# Recognizing the helical face of a WXG100 protein

A site built from exposed hydrophobic side chains poses a double problem: a binder must shield them from water while accommodating the polar groups among them. The site here, a helical surface with a tryptophan-bearing loop, belonged to a WXG100 family type VII secretion target from an unclassified Butyrivibrio. All structures and outcomes were computed rather than measured, with each effect inferred by comparing predicted interfaces.

Target sequence: MKFNYQQTMQQAQNLEQLASDLRSKTKPAIGGVKDNLNAAWTGDSGKAFIRFLGEVESDMDAKAKYLKNVSDYLKKTAKKIKQAEEAAKRSAAGIS

Starting minibinder, 64 residues: DFIEEFERKAKELKKKAKTEAAKEMIELVVRAFKGFAEKSPPPKDPDIVVEALVALIEAMIKYL

Predicted structure:
């Protein structure tokens, strides 16, 4: 498969946006639900479910960090391949 | 029954999930909620509990 710089950069941006949404939207939404449940559902079973939601919240944060790292890797790799292609073109043009 | 109401709403919302990750997370939340809620006295405000969990599922659908 031939390398597609623009498609790779778009895929990386989509991953970065997903990571941003997990941290800025989904994680706070889970936090808000935990707060409402703490007021509305008291007792050991409510507390246990709230702890479960805390674990989900932490998992979202870990997933966001992973997705950001993959995005950064894709961007870095795509730029290196493009730079190598441009260097090859300059060498060919210098010969001709 | 607030458990049944939530389960029904969650089942309908799961159909709107676009990723397998969102569907799996919704199923996990429903199982955990049912397990704890069935062993619990009714909450002080079960409508608030259902609404909060629906909002959680909607966020999962939107962002997962």
């Amino acid at each position: 498969m031939k390398f597609n710089y623009q498609q790779t950069m778009q895929q990386a941006q989509n991953l970065e946006q997903l990571a941003s949404d997990l941290r800025s939207k989904t994680k706070p939404a889970i936090g808000g639900v935990k707060d409402n449940l703490n007021a509305a559902w008291t007792g050991d079973s409510g507390k246990a479910f709230i702890r479960f939601l805390g674990e989900v919240e932490s998992d979202m944060d870990a997933k966001a960090k992973y997705l950001k790292n993959v995005s950064d890797y894709l961007k870095k790799t795509a730029k290196k391949i493009k730079q190598a292609e441009e260097a090859a073109k300059r060498s060919a043009a210098g010969i001709s | 029954d607030f458990i049944e109401e939530f389960e029904r709403k969650a089942k309908e919302l799961k159909k709107k999930a676009k990723t397998e990750a969102a569907k799996e997370m919704i199923e996990l939340v429903v199982r955990a909620f049912k397990g704890f809620a069935e062993k619990s006295p009714p909450p002080k405000d079960p409508d608030i509990v259902v609404e909060a969990l629906v909002a959680l599922i909607e966020a999962m659908i939107k962002y997962l």

The binder's second helix lay against target W41, F49, F52 and V56. The following loop passed target A40 and W41, and the third helix ran from target A40 toward D21. Each variant was made from, and compared with, the best design so far, called the parent. Swap positions always refer to the binder.

## The loop and its flanking helices

The first variant swapped K to D at position 44, where the lysine shared a backbone hydrogen bond with target A40. It ranked about level with the parent and was set aside. Aspartate kept that bond, which requires no particular side chain, and added one to target T42, while binder S40 lost its packing against target W41.

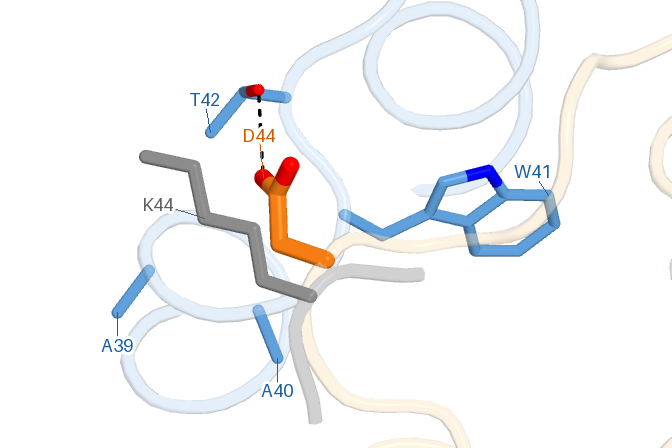
K to D at position 44, with the old side chain gray, the new one orange, and target A39, A40, W41 and T42 blue. These views use one predicted model apiece and draw its polar contacts as dashes; the description keeps to bonds found in a majority of the models.

Next door, D to I at position 45 replaced an aspartate that only grazed target A40. The variant ranked lower. It could not be placed reliably on the target, so the cause was uncertain, though a branched hydrophobic residue may have suited the loop's shape poorly.

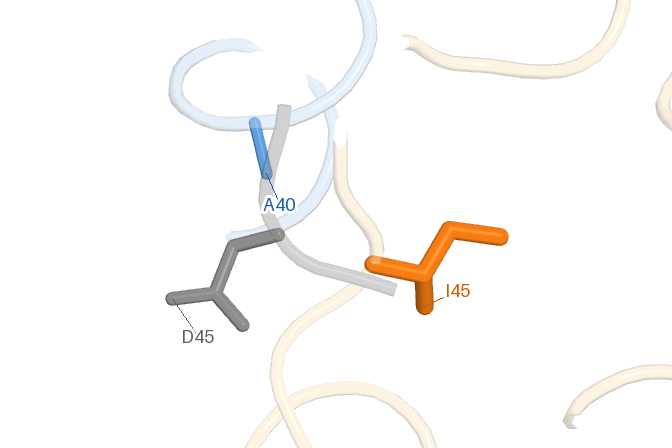
D to I at position 45, near target A40.

K to N at position 39 came with S to L at position 40. The lysine had skimmed target S45, while the serine lay against target W41 and hydrogen-bonded to it. The pair was predicted to impair binding. No dependable complex emerged; losing the serine hydroxyl was a plausible cause, but neither swap was tested alone.

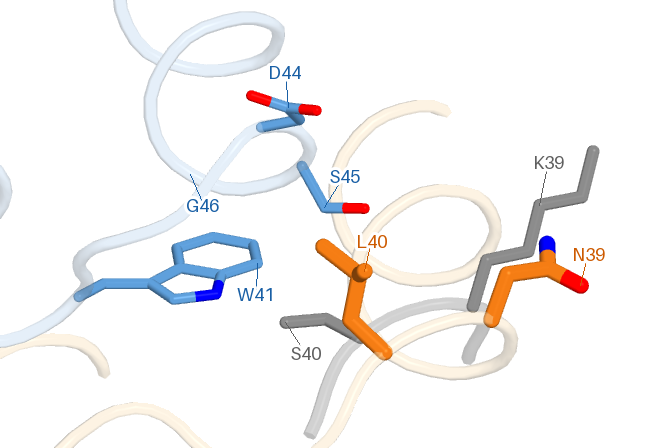
S to L at position 40 and K to N at position 39, overlaid on the parent's pose beside target W41, D44, S45 and G46.

Another variant combined K to E at position 44, beside target A40, with Y to F at position 63, whose ring touched target D21, K25 and T26. The ranking hardly moved. Glutamate added hydrogen bonds to target T42, while phenylalanine kept target K25 and T26 but lost D21. These changes may have been minor or may have cancelled.

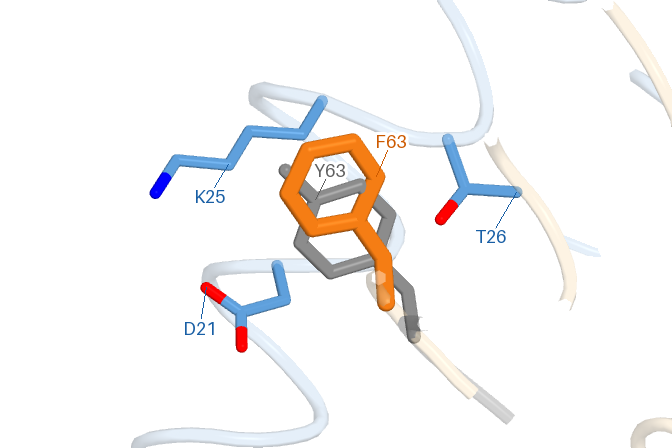
Y to F at position 63, beside target D21, K25 and T26.

P to L at position 41 altered a loop residue in marginal contact with target W41. Predicted binding was essentially unchanged. Leucine remained just as peripheral, so its extra hydrophobic surface probably found little to cover.

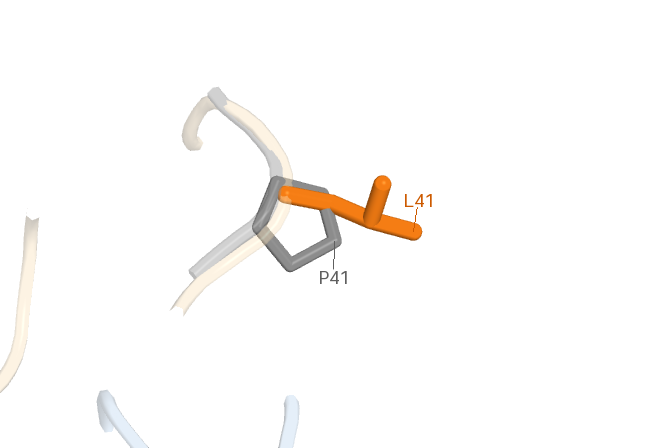
P to L at position 41, with no target residue near enough to draw.

K to E at position 14, which had no consistent target contact, accompanied A to K at position 37, whose methyl group met target W41. This was a poorer predicted binder. Its placement was unreliable. A long, charged chain might have crowded the tryptophan, although the charge reversal in the first helix could also have contributed.

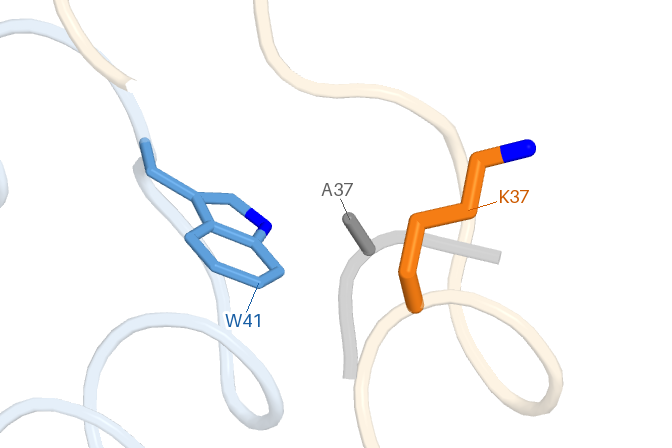
A to K at position 37, next to target W41.

## The hydrophobic centre and its rim

With the starting design still the parent, A to E at position 32 was paired with L to V at position 53. The alanine had touched target F49 and F52, and the leucine target F49. The modelled interface improved greatly, and both swaps were carried forward. Glutamate retained both aromatic neighbours, presumably through its methylene groups, while valine touched target L37 as well as F49. The helices may have seated more snugly, but neither swap could be credited alone.

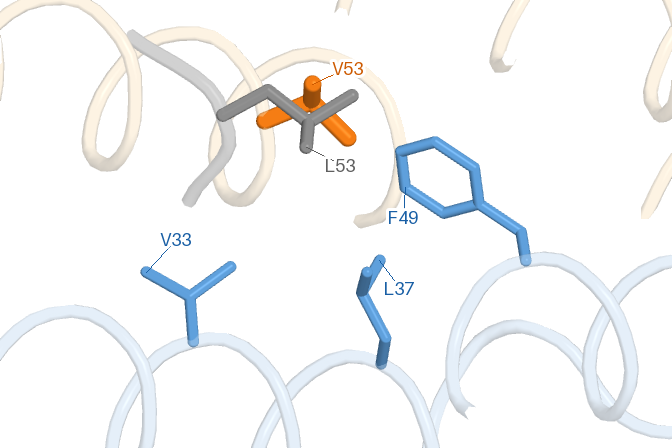
L to V at position 53, among target V33, L37 and F49.

K to H at position 39 revisited the lysine at the fringe of target S45. The variant ranked alongside the parent, which was retained. Histidine made the same glancing contact, suggesting that this side chain contributed little to recognition.

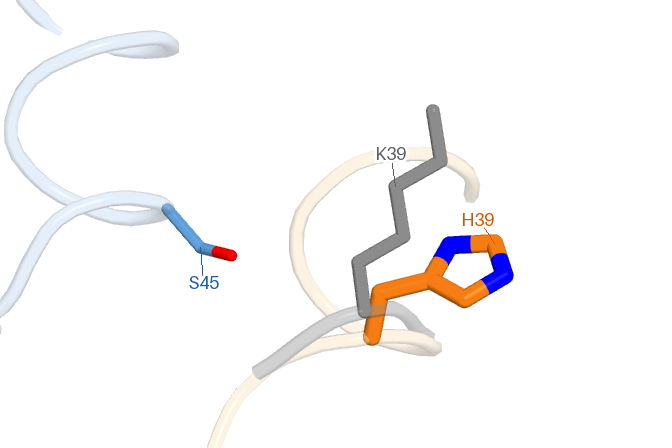
K to H at position 39, near target S45.

A to S at position 52 added a hydroxyl to a residue resting against target L37. The variant ranked higher and became the parent. Serine hydrogen-bonded to target N36, and binder D45 gained a backbone bond to target A40, although binder Y63 lost target T26. A small polar group probably suited this spot because it could meet the asparagine's amide without pushing the helices apart.

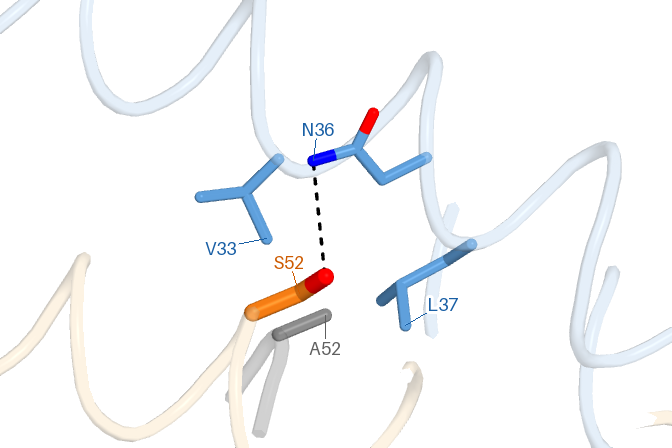
A to S at position 52, beside target V33, N36 and L37.

One helical turn away, I to Y at position 48 replaced a side chain lying against target A40. Predicted binding stayed much the same, and isoleucine was kept. Tyrosine touched target N36 and A40 and hydrogen-bonded to N36. However, binder S52 lost its own bond to that asparagine, and binder K44 and D45 lost their backbone bonds to target A40, in what appeared to be an even trade.

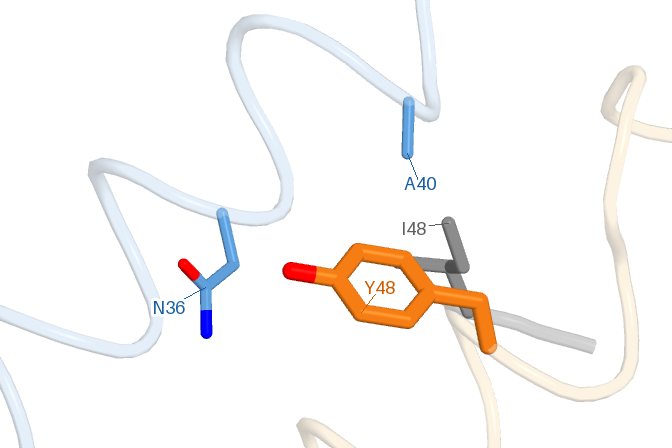
I to Y at position 48, beside target N36 and A40.

## The two ends of the interface

A to F at position 59 put a ring where alanine had scarcely reached target A29. The swap was predicted to improve binding and joined the parent. Phenylalanine contacted target L22, K25, T26, A29 and M60, and likely covered a largely nonpolar patch beyond a methyl group's reach. Contacts shifted elsewhere too: binder A21 and M25 gained target K63, while binder E32 lost target F49 and binder L56 lost target I30.

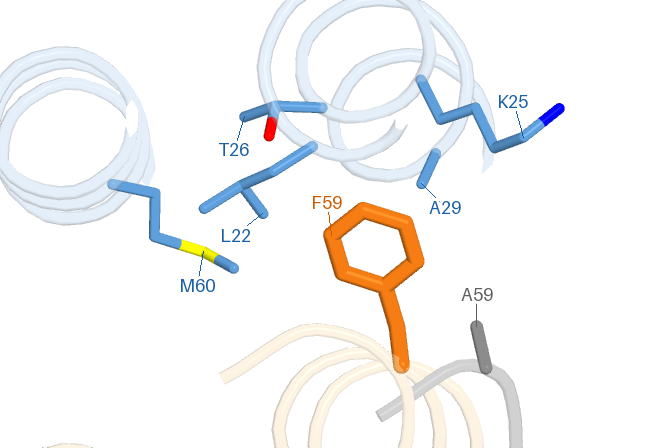
A to F at position 59, among target L22, K25, T26, A29 and M60.

At the opposite end, K to D at position 44 was repeated in this new parent, where lysine still bonded to the backbone of target A40. Again the ranking held steady, and lysine stayed. Aspartate added hydrogen bonds to target T42, while binder F36 lost target W41 and binder L64 lost target K63. Bonds at an exposed edge compete with water, which may explain their small return.

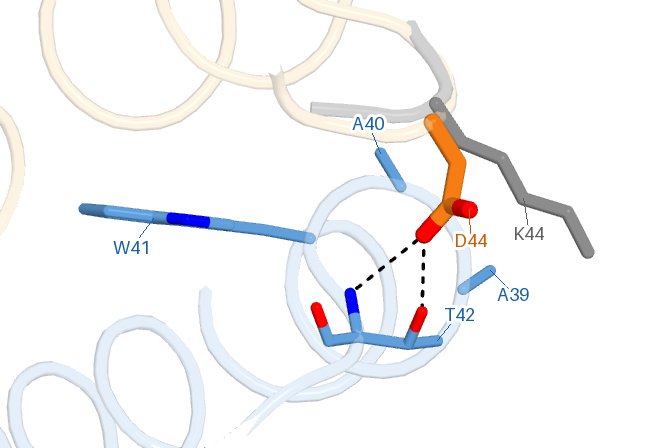
K to D at position 44, beside target A39, A40, W41 and T42.

## Across the helical face

E to K at position 32 was combined with V to L at position 53. Glutamate had touched target F52, and valine target L37 and F49. The variant was a comparable predicted binder and was not adopted. Lysine reached target F49 and F52, whereas leucine kept only F49. Neither the negative charge nor the valine therefore seemed essential here, and the earlier gain might have owed something to side-chain length at position 32.

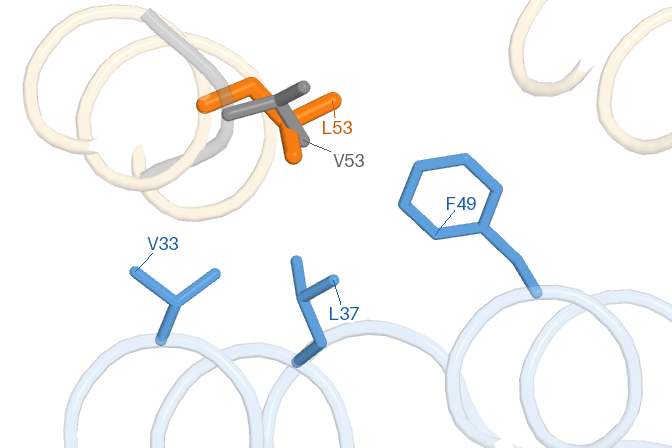
V to L at position 53, among target V33, L37 and F49.

F to M at position 36 came with A to L at position 37. Both old residues touched target W41, and the phenylalanine also met target A48 and F49 and bonded through its backbone to target S45. The modelled interface was about as good as before, so the parent stood. The replacements preserved all these contacts, suggesting that other hydrophobic shapes could cover this patch.

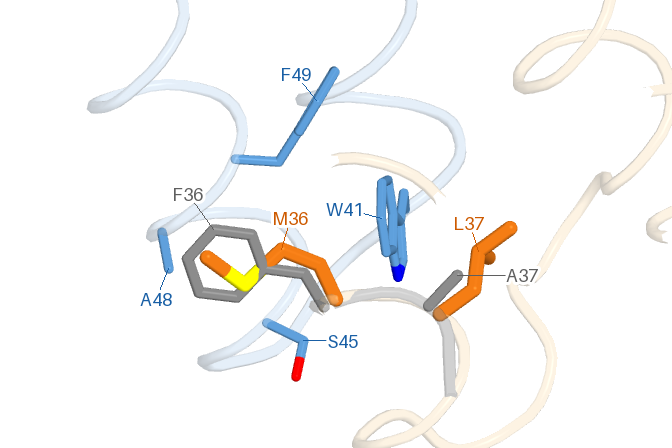
F to M at position 36 and A to L at position 37, beside target W41, S45, A48 and F49.

M to Y at position 60 changed the binder methionine that lay against the target's own M60. The modelled interface deteriorated sharply. Tyrosine kept that neighbour and added target V56, but binder A21 and M25 both lost target K63. A rigid ring may have fitted less well than a flexible chain. The contacts did not explain the size of the drop, since the same losses had been tolerated in the variant with binder K32 and L53.

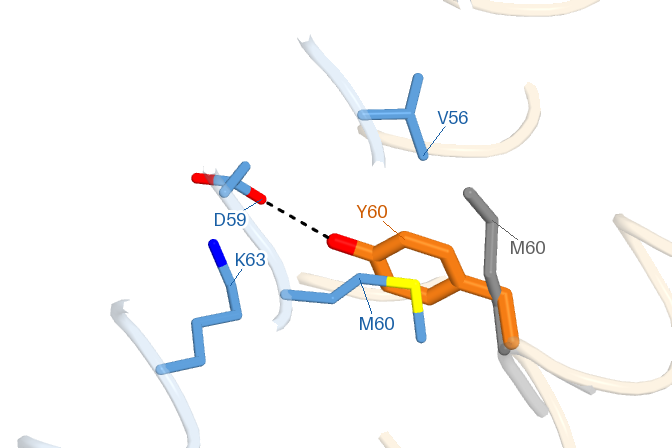
M to Y at position 60, near target V56, D59, M60 and K63.

S to F at position 52 replaced the serine that hydrogen-bonded to target N36 and touched target L37. This variant ranked worse. The ring contacted both residues but could not supply the bond, and binder S40 shifted its hold on target W41. As serine had also outranked alanine, small size and a hydroxyl together seemed the best match.

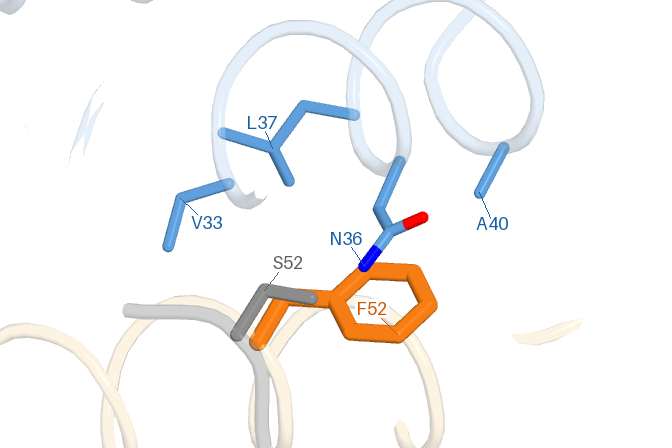
S to F at position 52, beside target V33, N36, L37 and A40.

## The tryptophan and its neighbours

S to V at position 40 was joined by V to W at position 53. The serine had bonded to target W41, and the valine had nestled against target L37 and F49. The variant ranked far lower. No trustworthy arrangement was obtained, leaving crowding by the bulky indole and loss of the hydroxyl as possible causes.

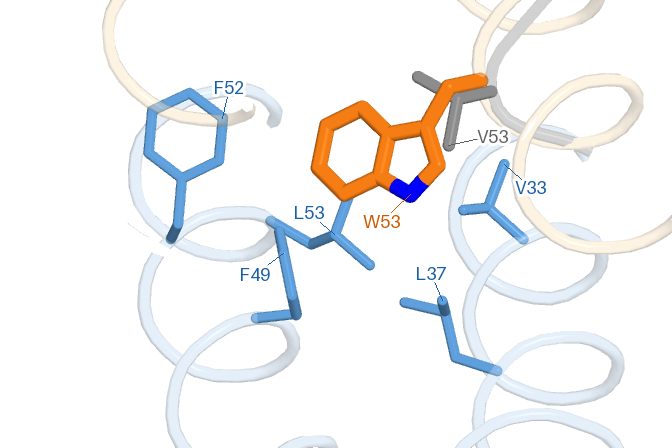
V to W at position 53, among target V33, L37, F49, F52 and L53.

A to L at position 37 and S to L at position 40 together changed neighbours of target W41, including its hydrogen-bond partner. The result was a much poorer predicted binder. Binder L37 still touched the tryptophan, but binder L40 met target S45 instead, and binder F36 lost its backbone bond to that serine. Because leucine at position 37 had been tolerated in another pairing, position 40 was the likelier source of trouble.

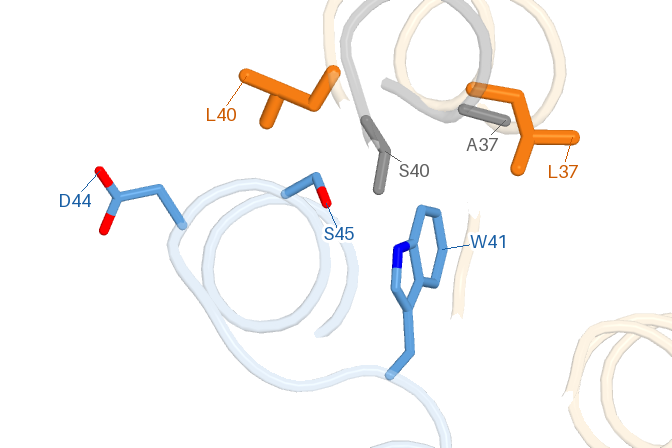
S to L at position 40 and A to L at position 37, near target W41, D44 and S45.

## The interface as a whole

The best design ranked far above the start. It carried A to E at position 32, A to S at position 52, L to V at position 53 and A to F at position 59.

Final sequence: DFIEEFERKAKELKKKAKTEAAKEMIELVVREFKGFAEKSPPPKDPDIVVESVVALIEFMIKYL

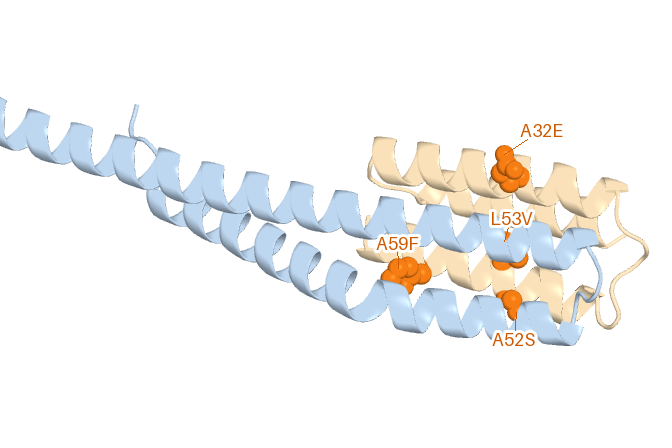
The final complex, with the target pale blue, the binder pale orange, and side chains that differ from the start as orange spheres.

The predictions favored a broad hydrophobic face with small polar residues at specific points. Binder L28, V29, F33, F36 and V49 covered the target's aromatic cluster of W41, F49 and F52. Phenylalanine at position 59 extended that cover toward target L22, while serines at positions 40 and 52 supplied hydrogen bonds to target W41 and N36. A long side chain of either charge at position 32, paired with a medium aliphatic one at position 53, suited the centre, and flexible methionine suited position 60.

The predictions disfavored aromatic rings at positions 52 and 60 and isoleucine in place of binder D45. Every variant lacking binder S40 ranked lower, as did those with lysine at position 37 or tryptophan at position 53, although all of these involved paired swaps. Extra hydrogen bonds from position 44 to target T42 brought no clear predicted benefit.